# Design review: an antibody Fv against kinesin light chain from Adineta

Target, kinesin light chain (possibly a single domain): MGDYSRALSSYEQALHIQQASLPSNHPDVASSYNNIGSVYRNMGDYSRALSSHEQALHIQQASLPSNHPDVASSYNNIGNVYSDMGDYPNACLFYECALEIGQQVLPSTHSHLQLYKRKVEETQTYYHYTWFS

Starting Fv, numbered sequentially along each chain: VH: DVQLQESGPSLVKPSQTLSLTCSVTGDSVSSGIWSWIRKFPGNRLEYMGFVDYDGISGYNPSLKSRISITRDTSKNQYYLDLNSVTTEDTATYYCANDSLEYWGQGTLVTVSA VL: DIVLTQSPATLSVTPGNSVSLSCRASQSIQQFLHWYQQKSHESPRLLIKYANRLISGIPSRFSGSGSGTDFTLSINSVETEDFGMYFCQQSLEPPVTFGGGTKLEIK

In silico complex, binder last:
Amino acid sequence: MGDYSRALSSYEQALHIQQASLPSNHPDVASSYNNIGSVYRNMGDYSRALSSHEQALHIQQASLPSNHPDVASSYNNIGNVYSDMGDYPNACLFYECALEIGQQVLPSTHSHLQLYKRKVEETQTYYHYTWFS
Amino acid sequence: DVQLQESGPSLVKPSQTLSLTCSVTGDSVSSGIWSWIRKFPGNRLEYMGFVDYDGISGYNPSLKSRISITRDTSKNQYYLDLNSVTTEDTATYYCANDSLEYWGQGTLVTVSA
Amino acid sequence: DIVLTQSPATLSVTPGNSVSLSCRASQSIQQFLHWYQQKSHESPRLLIKYANRLISGIPSRFSGSGSGTDFTLSINSVETEDFGMYFCQQSLEPPVTFGGGTKLEIK
Repeated sequence: MGDYSRALSSYEQALHIQQASLPSNHPDVASSYNNIGSVYRNMGDYSRALSSHEQALHIQQASLPSNHPDVASSYNNIGNVYSDMGDYPNACLFYECALEIGQQVLPSTHSHLQLYKRKVEETQTYYHYTWFS
Repeated sequence: DVQLQESGPSLVKPSQTLSLTCSVTGDSVSSGIWSWIRKFPGNRLEYMGFVDYDGISGYNPSLKSRISITRDTSKNQYYLDLNSVTTEDTATYYCANDSLEYWGQGTLVTVSA
Repeated sequence: DIVLTQSPATLSVTPGNSVSLSCRASQSIQQFLHWYQQKSHESPRLLIKYANRLISGIPSRFSGSGSGTDFTLSINSVETEDFGMYFCQQSLEPPVTFGGGTKLEIK
């Protein structure tokens, strides 16, 4: 728990400095929000994890092509938070967003494309298990 | 590039078991989740159930224990068995992938004495 | 089960005019609503997923909107190839359910 607090404080200080000196749509600002989101996810603070990752995605959507690999990475990050929450329909939705980008821009054997495919399959399986309940 | 095709009888008598096959090309039955859907006269669609990549099946409660969905990964096929049919089971039967983006052409099955 | 109610049951339109088709869910399904077209003797064709995401290869005259319980499929400047049945489908809670359909026919 202490390691997460120090990591969070460091990333938030970096973000504060970046916001004072960089354009709001700068890639480093989006990267900082993704780092902060990952720390909140590890702490179990899913509300703040989602807010941070969504902010990173918003910044990237304003400055990058819709099929950029970094956009796919942010979708995957959001999917991971929903998966930890047990919200498998939303997890699947965001993993599918990452997969669609990967299918457009990555070779069929690329490790990130295979990861996104597996995440979609895994979250669909958890969703379907409600049929047995 | 995924293609699905239904096959089986077009006429089944009441109280018999309706058995259909879905042949899949362009993807492996062993690596996905595969569905059966039917459309009744009057255009009502009903999702029937699925079989997943571990061979585990799930079914619409409306069909209770009358339904079985299985697969044969060596033939790249999956199957629908619907027991104790009545005329109310007359429908066009479709196989489809999990996201319901790829559908077979459908096969009309009439249940009639 | 989540009930999807489509209206109107039949919609008559002159080619070139625009139309809107309604789908209402019995409880919130967030954005987990999908739209299909089915012409006579064809299998269903996915048009729109997650309320508003147009499927690759579907003409841009098709669009979707809504979230929660109220959803709309819009067709700008209907073409003769657009006539047929339209279904909505929800994927939030099993079992997957479909709406009763709207028949789009020539006026």

All structures and binding effects here were computed rather than measured, and may be mistaken.

## 1. VL position 94

Provided VL proline 94 was changed to methionine, the binder's hold on the target was predicted to tighten greatly. In CDR-L3, Pro94 had packed against the target's Tyr127 and Trp131. Met94 kept both and also reached His128, probably because a long, flexible side chain fits among these rings better than proline does. In VH, Phe50 gained packing on the target's Tyr129 and Phe132, and Asp52 a hydrogen bond to Tyr129. This became the working design.

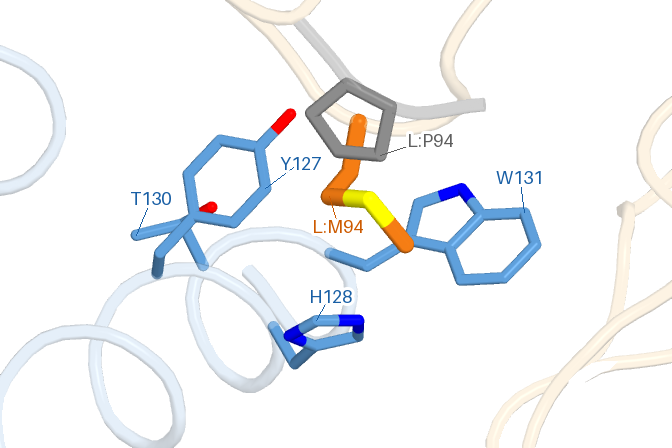
VL proline 94 to methionine, with the old side chain in gray, the new one in orange, and target Tyr127, His128, Thr130 and Trp131 in blue. Dashes in these pictures mark polar contacts in a single prediction; a bond that most other predictions lack is treated as absent in the text.

## 2. VH position 33

Changing VH isoleucine 33 to valine weakened predicted binding sharply. Ile33, in CDR-H1, had rested on the target's Gln124 and His128, whereas valine reached only His128. The two side chains differ by just one carbon, which suggests that this spot depends on a close fit. The working design kept isoleucine.

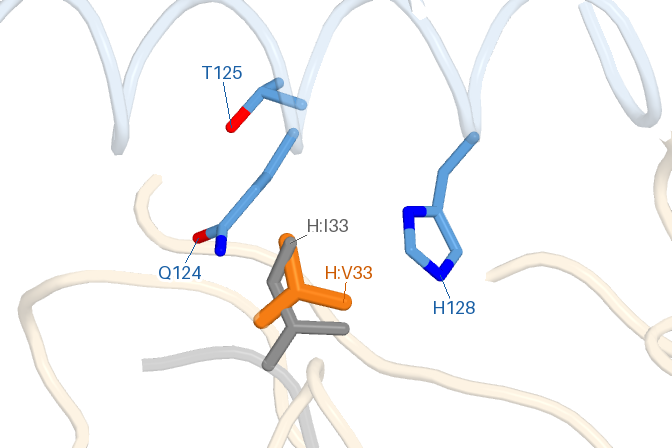
VH isoleucine 33 to valine, beside target Gln124, Thr125 and His128.

## 3. VH positions 58 and 98, VL position 91

With VH glycine 58 to alanine, VH aspartate 98 to tyrosine and VL serine 91 to isoleucine, the modelled binder held the target far less firmly. Ala58 packed on the target's Tyr129 and Phe132, where glycine had only grazed Trp131 and Phe132. Tyr98 turned a faint contact with target Gln124 and His128 into packing, with a hydrogen bond to His128. Ile91 kept the backbone hydrogen bond to target Tyr127.

Despite these and other gains, VH Ile33 lost the target's His128, and VH Tyr47 and Phe50 lost its Trp131. The added bulk may have disturbed this central packing, though no single change could be blamed. None was kept.

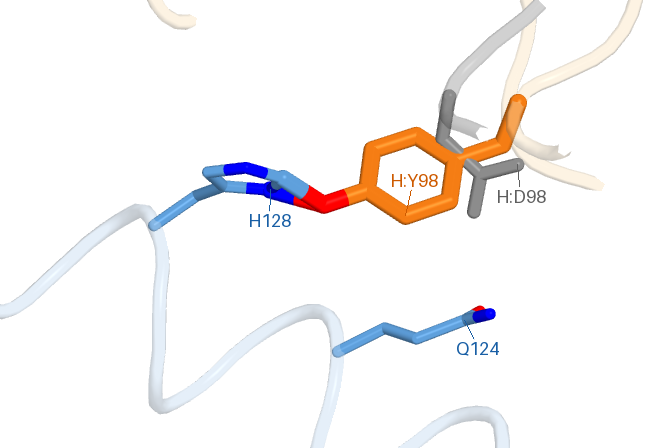
VH aspartate 98 to tyrosine, beside target Gln124 and His128.

## 4. VH position 56, VL positions 32 and 50

Once VH isoleucine 56, VL phenylalanine 32 and VL tyrosine 50 were all changed to leucine, the predicted hold loosened greatly. The binder shifted on the target. VH Leu56 left target Tyr129 and Phe132 for His128, while VL Leu32 traded Pro89 and Leu93 for Tyr82 and Phe94. VL Leu50 still met target Leu93 but could not make tyrosine's hydrogen bond to Glu96, and VH Asp52 lost its bond to Tyr129. The VL rings may have helped set the binder's position, although the changes were not separated. All were discarded.

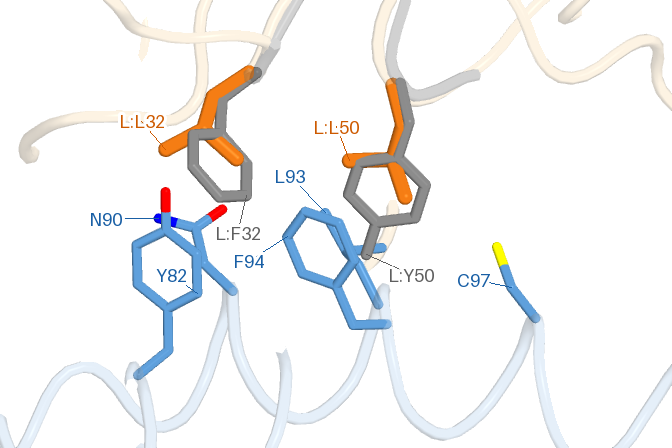
VL phenylalanine 32 and tyrosine 50 to leucine, with the old binder laid onto the new pose, near target Tyr82, Asn90, Leu93, Phe94 and Cys97.

## 5. VL position 32

Changing VL phenylalanine 32 to histidine had essentially no effect on predicted binding. The new CDR-L1 ring preserved the packing on the target's Pro89, Asn90 and Leu93 and added a hydrogen bond to Asn90. Meanwhile VL Arg53 lost its salt bridge to target Glu100, perhaps offsetting that gain. Phenylalanine stayed in the working design.

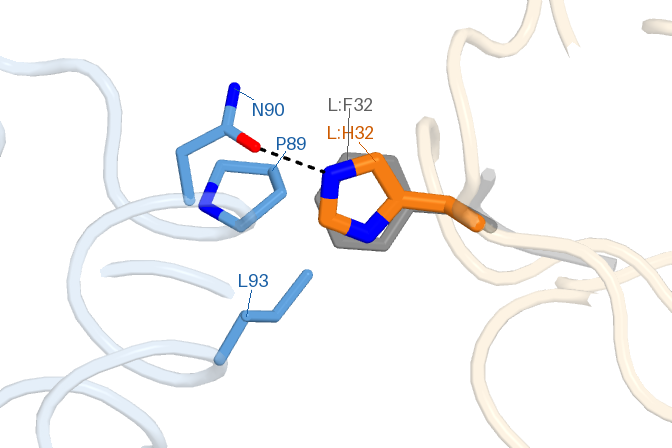
VL phenylalanine 32 to histidine, beside target Pro89, Asn90 and Leu93.

## 6. VH position 33, VL positions 93 and 95

With VH isoleucine 33 to histidine, VL glutamate 93 to aspartate and VL proline 95 to phenylalanine, the binder was predicted to hold far less firmly. No reliable bound structure emerged, so only the old contacts offered clues. Ile33 had packed on target Gln124 and His128, and Pro95 on Trp131, while Glu93 only brushed Tyr127. Bulkier rings at the closely packed sites were a plausible cause. The set was dropped.

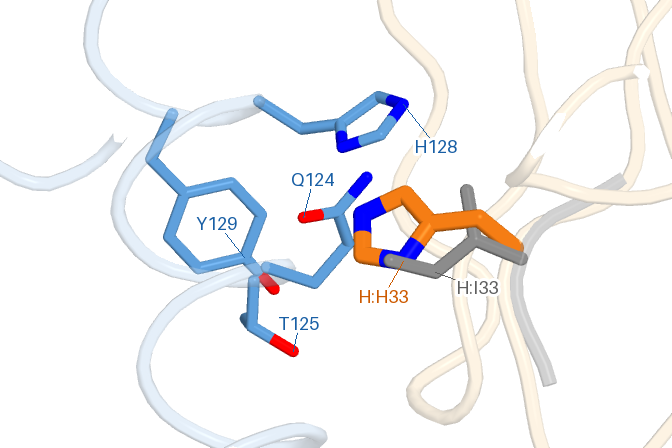
VH isoleucine 33 to histidine, laid onto the earlier pose, near target Gln124, Thr125, His128 and Tyr129.

## 7. VH position 58, VL positions 50 and 91

When VH glycine 58 to asparagine, VL tyrosine 50 to phenylalanine and VL serine 91 to glutamate were present together, the computed hold loosened severely. The binder could not be placed with confidence. Phe50 lacked the hydroxyl for bonding to target Glu96, Glu91 introduced a charge where the backbone had bonded to Tyr127, and Asn58 added bulk near Trp131 and Phe132. Any of these might have mattered, and none was carried forward.

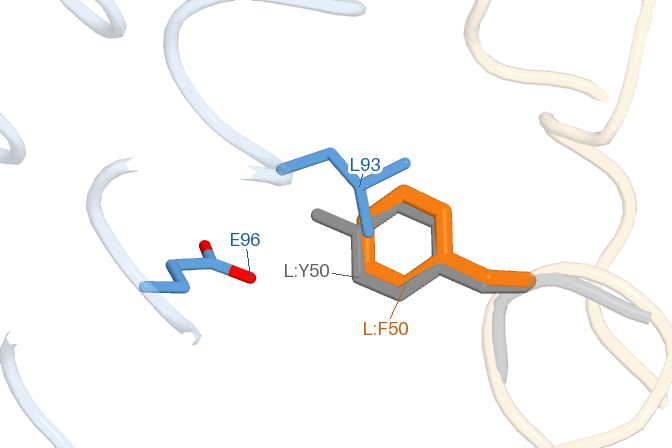
VL tyrosine 50 to phenylalanine, laid onto the earlier pose, beside target Leu93 and Glu96.

## 8. VH position 53, VL positions 32 and 93

Changing VH tyrosine 53 to histidine, VL phenylalanine 32 to histidine and VL glutamate 93 to glutamine improved predicted binding. His53 packed on target Thr125 as tyrosine had, His32 again added a hydrogen bond to Asn90, and Gln93 remained barely in reach of Tyr127. Elsewhere, the backbone of VH Gly32 gained a hydrogen bond to target Glu121, and VL Lys49 a salt bridge to Glu96. Since His32 alone had been neutral, the credit went to the combination, which became the working design.

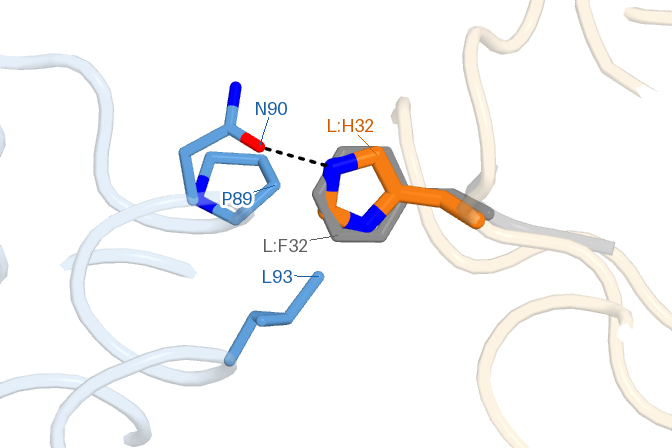
VL phenylalanine 32 to histidine, with target Pro89, Asn90 and Leu93.

## 9. VH positions 50, 57 and 58

With VH phenylalanine 50 to aspartate, serine 57 to threonine and glycine 58 to serine, the binder's predicted grip was far weaker. There was no dependable model of the complex. In CDR-H2, Phe50 had packed against the target's His128, Tyr129, Trp131 and Phe132, while the other two residues made only glancing contact. Putting a small, charged group amid those rings was the likeliest problem, though it was not tested alone. The working design was unchanged.

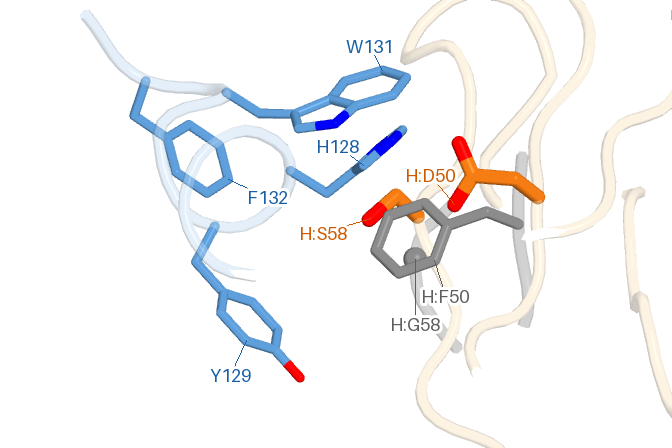
VH phenylalanine 50 to aspartate and glycine 58 to serine, near target His128, Tyr129, Trp131 and Phe132.

## 10. VH position 52

Provided VH aspartate 52 was changed to serine, the hold was predicted to tighten. Both residues packed on the target's Tyr129 and hydrogen-bonded to it, so the contacts did not explain the gain. A neutral hydroxyl may be less costly to bury beside that ring than a carboxylate. Ser52 joined the working design.

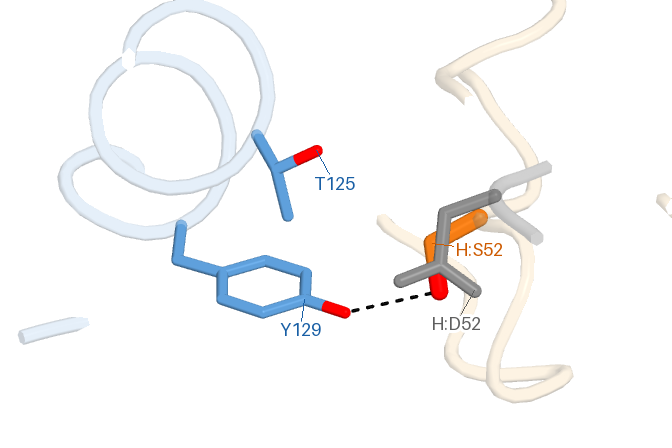
VH aspartate 52 to serine, beside target Thr125 and Tyr129.

## 11. VH position 53

Changing VH histidine 53 to serine left predicted binding about the same. Histidine had leaned on the target's Thr125, whereas serine made no consistent contact, so that packing apparently contributed little. His53 was retained.

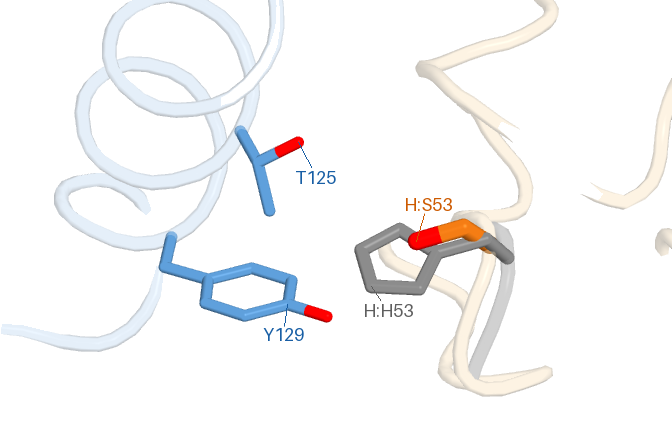
VH histidine 53 to serine, near target Thr125 and Tyr129.

## 12. VH position 32

With VH glycine 32 to tyrosine, the modelled binder held the target about as firmly. Packing against the target's Glu121 replaced the backbone hydrogen bond to it, in what looked like an even trade. The working design kept glycine.

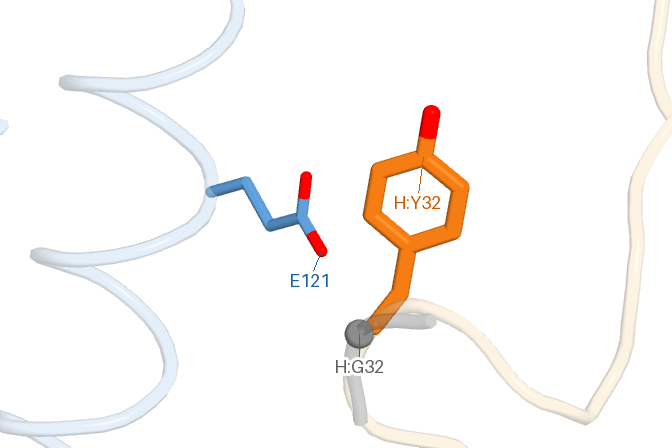
VH glycine 32 to tyrosine, beside target Glu121.

## 13. VH positions 31, 52 and 99

Once VH serine 31 was changed to lysine, serine 52 to arginine and serine 99 to glutamine, the predicted hold loosened greatly. No convincing binding arrangement was found. Ser31 and Ser99 had only skimmed target Glu121 and Gln124, respectively, but Ser52 had been bonded to Tyr129. A long, charged arginine may have crowded that site, although the other changes could have contributed. All the serines stayed.

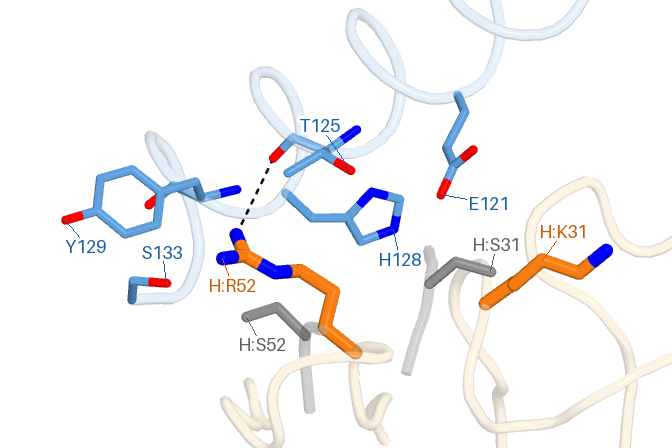
VH serine 52 to arginine and serine 31 to lysine, near target Glu121, Thr125, His128, Tyr129 and Ser133.

## 14. VH positions 53 and 57, VL position 93

Changing VH histidine 53 to serine, VH serine 57 to aspartate and VL glutamine 93 to leucine weakened predicted binding drastically. The binder's placement became uncertain. Ser53 alone had been tolerated, which pointed to the new charge near target Phe132, the leucine near Tyr127, or the combination. The slight former contacts at positions 57 and 93 did not explain so large a loss. The set was rejected.

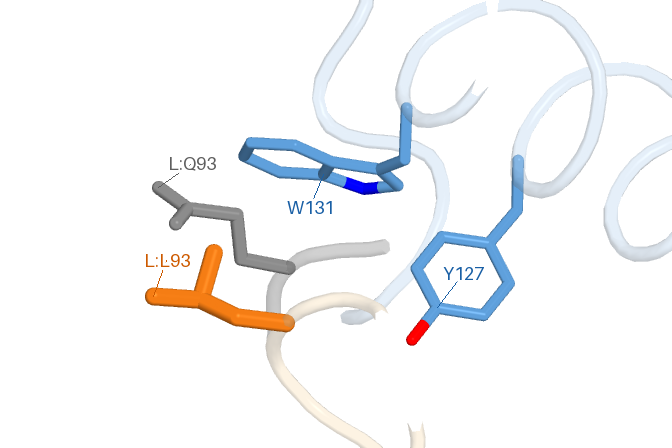
VL glutamine 93 to leucine, near target Tyr127 and Trp131.

## 15. VH position 57

With VH serine 57 to alanine, the binder was predicted to hold about as firmly. Either residue scarcely reached the target's Phe132, suggesting that the hydroxyl was dispensable. Serine remained in the working design.

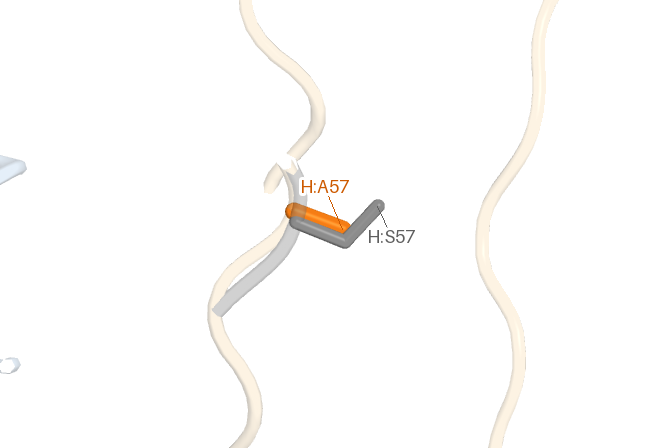
VH serine 57 to alanine, with no target residue close enough to be drawn.

## 16. VL position 93

When VL glutamine 93 was changed back to glutamate, the predicted hold stayed about the same. Both residues only brushed the target's Tyr127. Removing this charge was therefore unlikely to account by itself for the gain in step 8. Gln93 was kept.

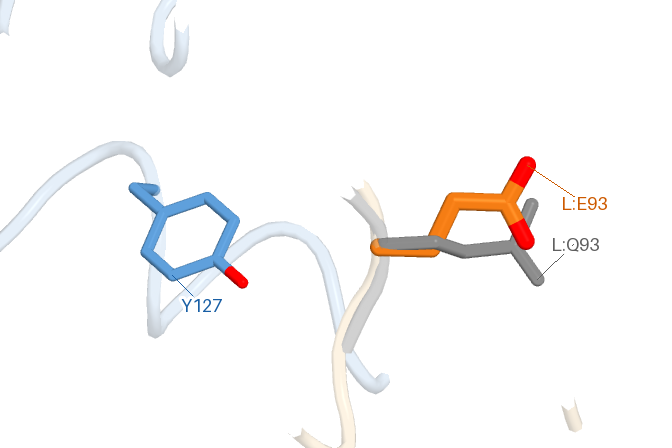
VL glutamine 93 to glutamate, beside target Tyr127.

## The resulting design

The best design came from step 10 and carried VH Ser52 and His53 with VL His32, Gln93 and Met94. Its interface was confidently modelled, and it was predicted to bind far better than the starting Fv.

Its sequences: VH: DVQLQESGPSLVKPSQTLSLTCSVTGDSVSSGIWSWIRKFPGNRLEYMGFVSHDGISGYNPSLKSRISITRDTSKNQYYLDLNSVTTEDTATYYCANDSLEYWGQGTLVTVSA VL: DIVLTQSPATLSVTPGNSVSLSCRASQSIQQHLHWYQQKSHESPRLLIKYANRLISGIPSRFSGSGSGTDFTLSINSVETEDFGMYFCQQSLQMPVTFGGGTKLEIK

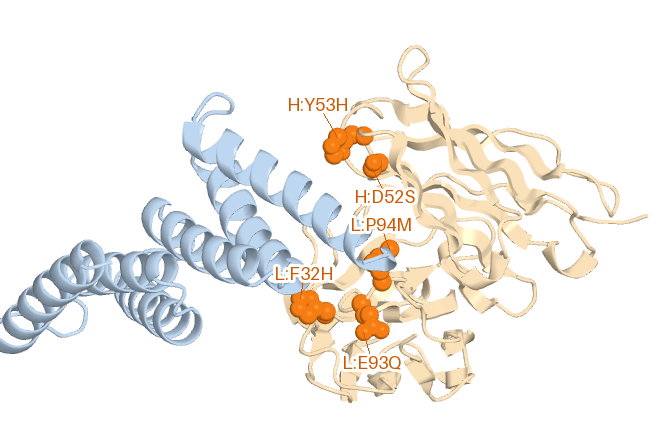
The whole final complex, with the target in pale blue, the binder in pale orange and the changed side chains as orange spheres.

## What the predictions favored

The predictions favored close, largely nonpolar packing on the target's ring-rich stretch from Tyr127 to Phe132. Methionine at VL 94 gave the largest gain, and VH 33 preferred isoleucine to the shorter valine. VH Phe50 spanned this patch, with VH Tyr47 and VL Pro95 against Trp131. Target Tyr129 was best served by a small, neutral hydrogen-bonding residue at VH 52.

On the target's other patch, Pro89, Asn90 and Leu93 accepted either phenylalanine or histidine at VL 32. Its acidic Glu96 and Glu100 paired with VL Lys49, Tyr50 and Arg53, suggesting that positive charges and a hydrogen-bond donor are worth preserving there. VH 32, 53 and 57 and VL 93 tolerated the single changes tried.

The predictions argued against shortening VH Ile33. More tentatively, because these changes came in groups, they disfavored enlarging VH Gly58 or VL Ser91, putting bulk or charge into the central packing, and replacing the rings at VL 32 and 50 with leucine. New contacts did not guarantee better predicted binding, particularly when packing on the target's His128 and Trp131 was lost in exchange.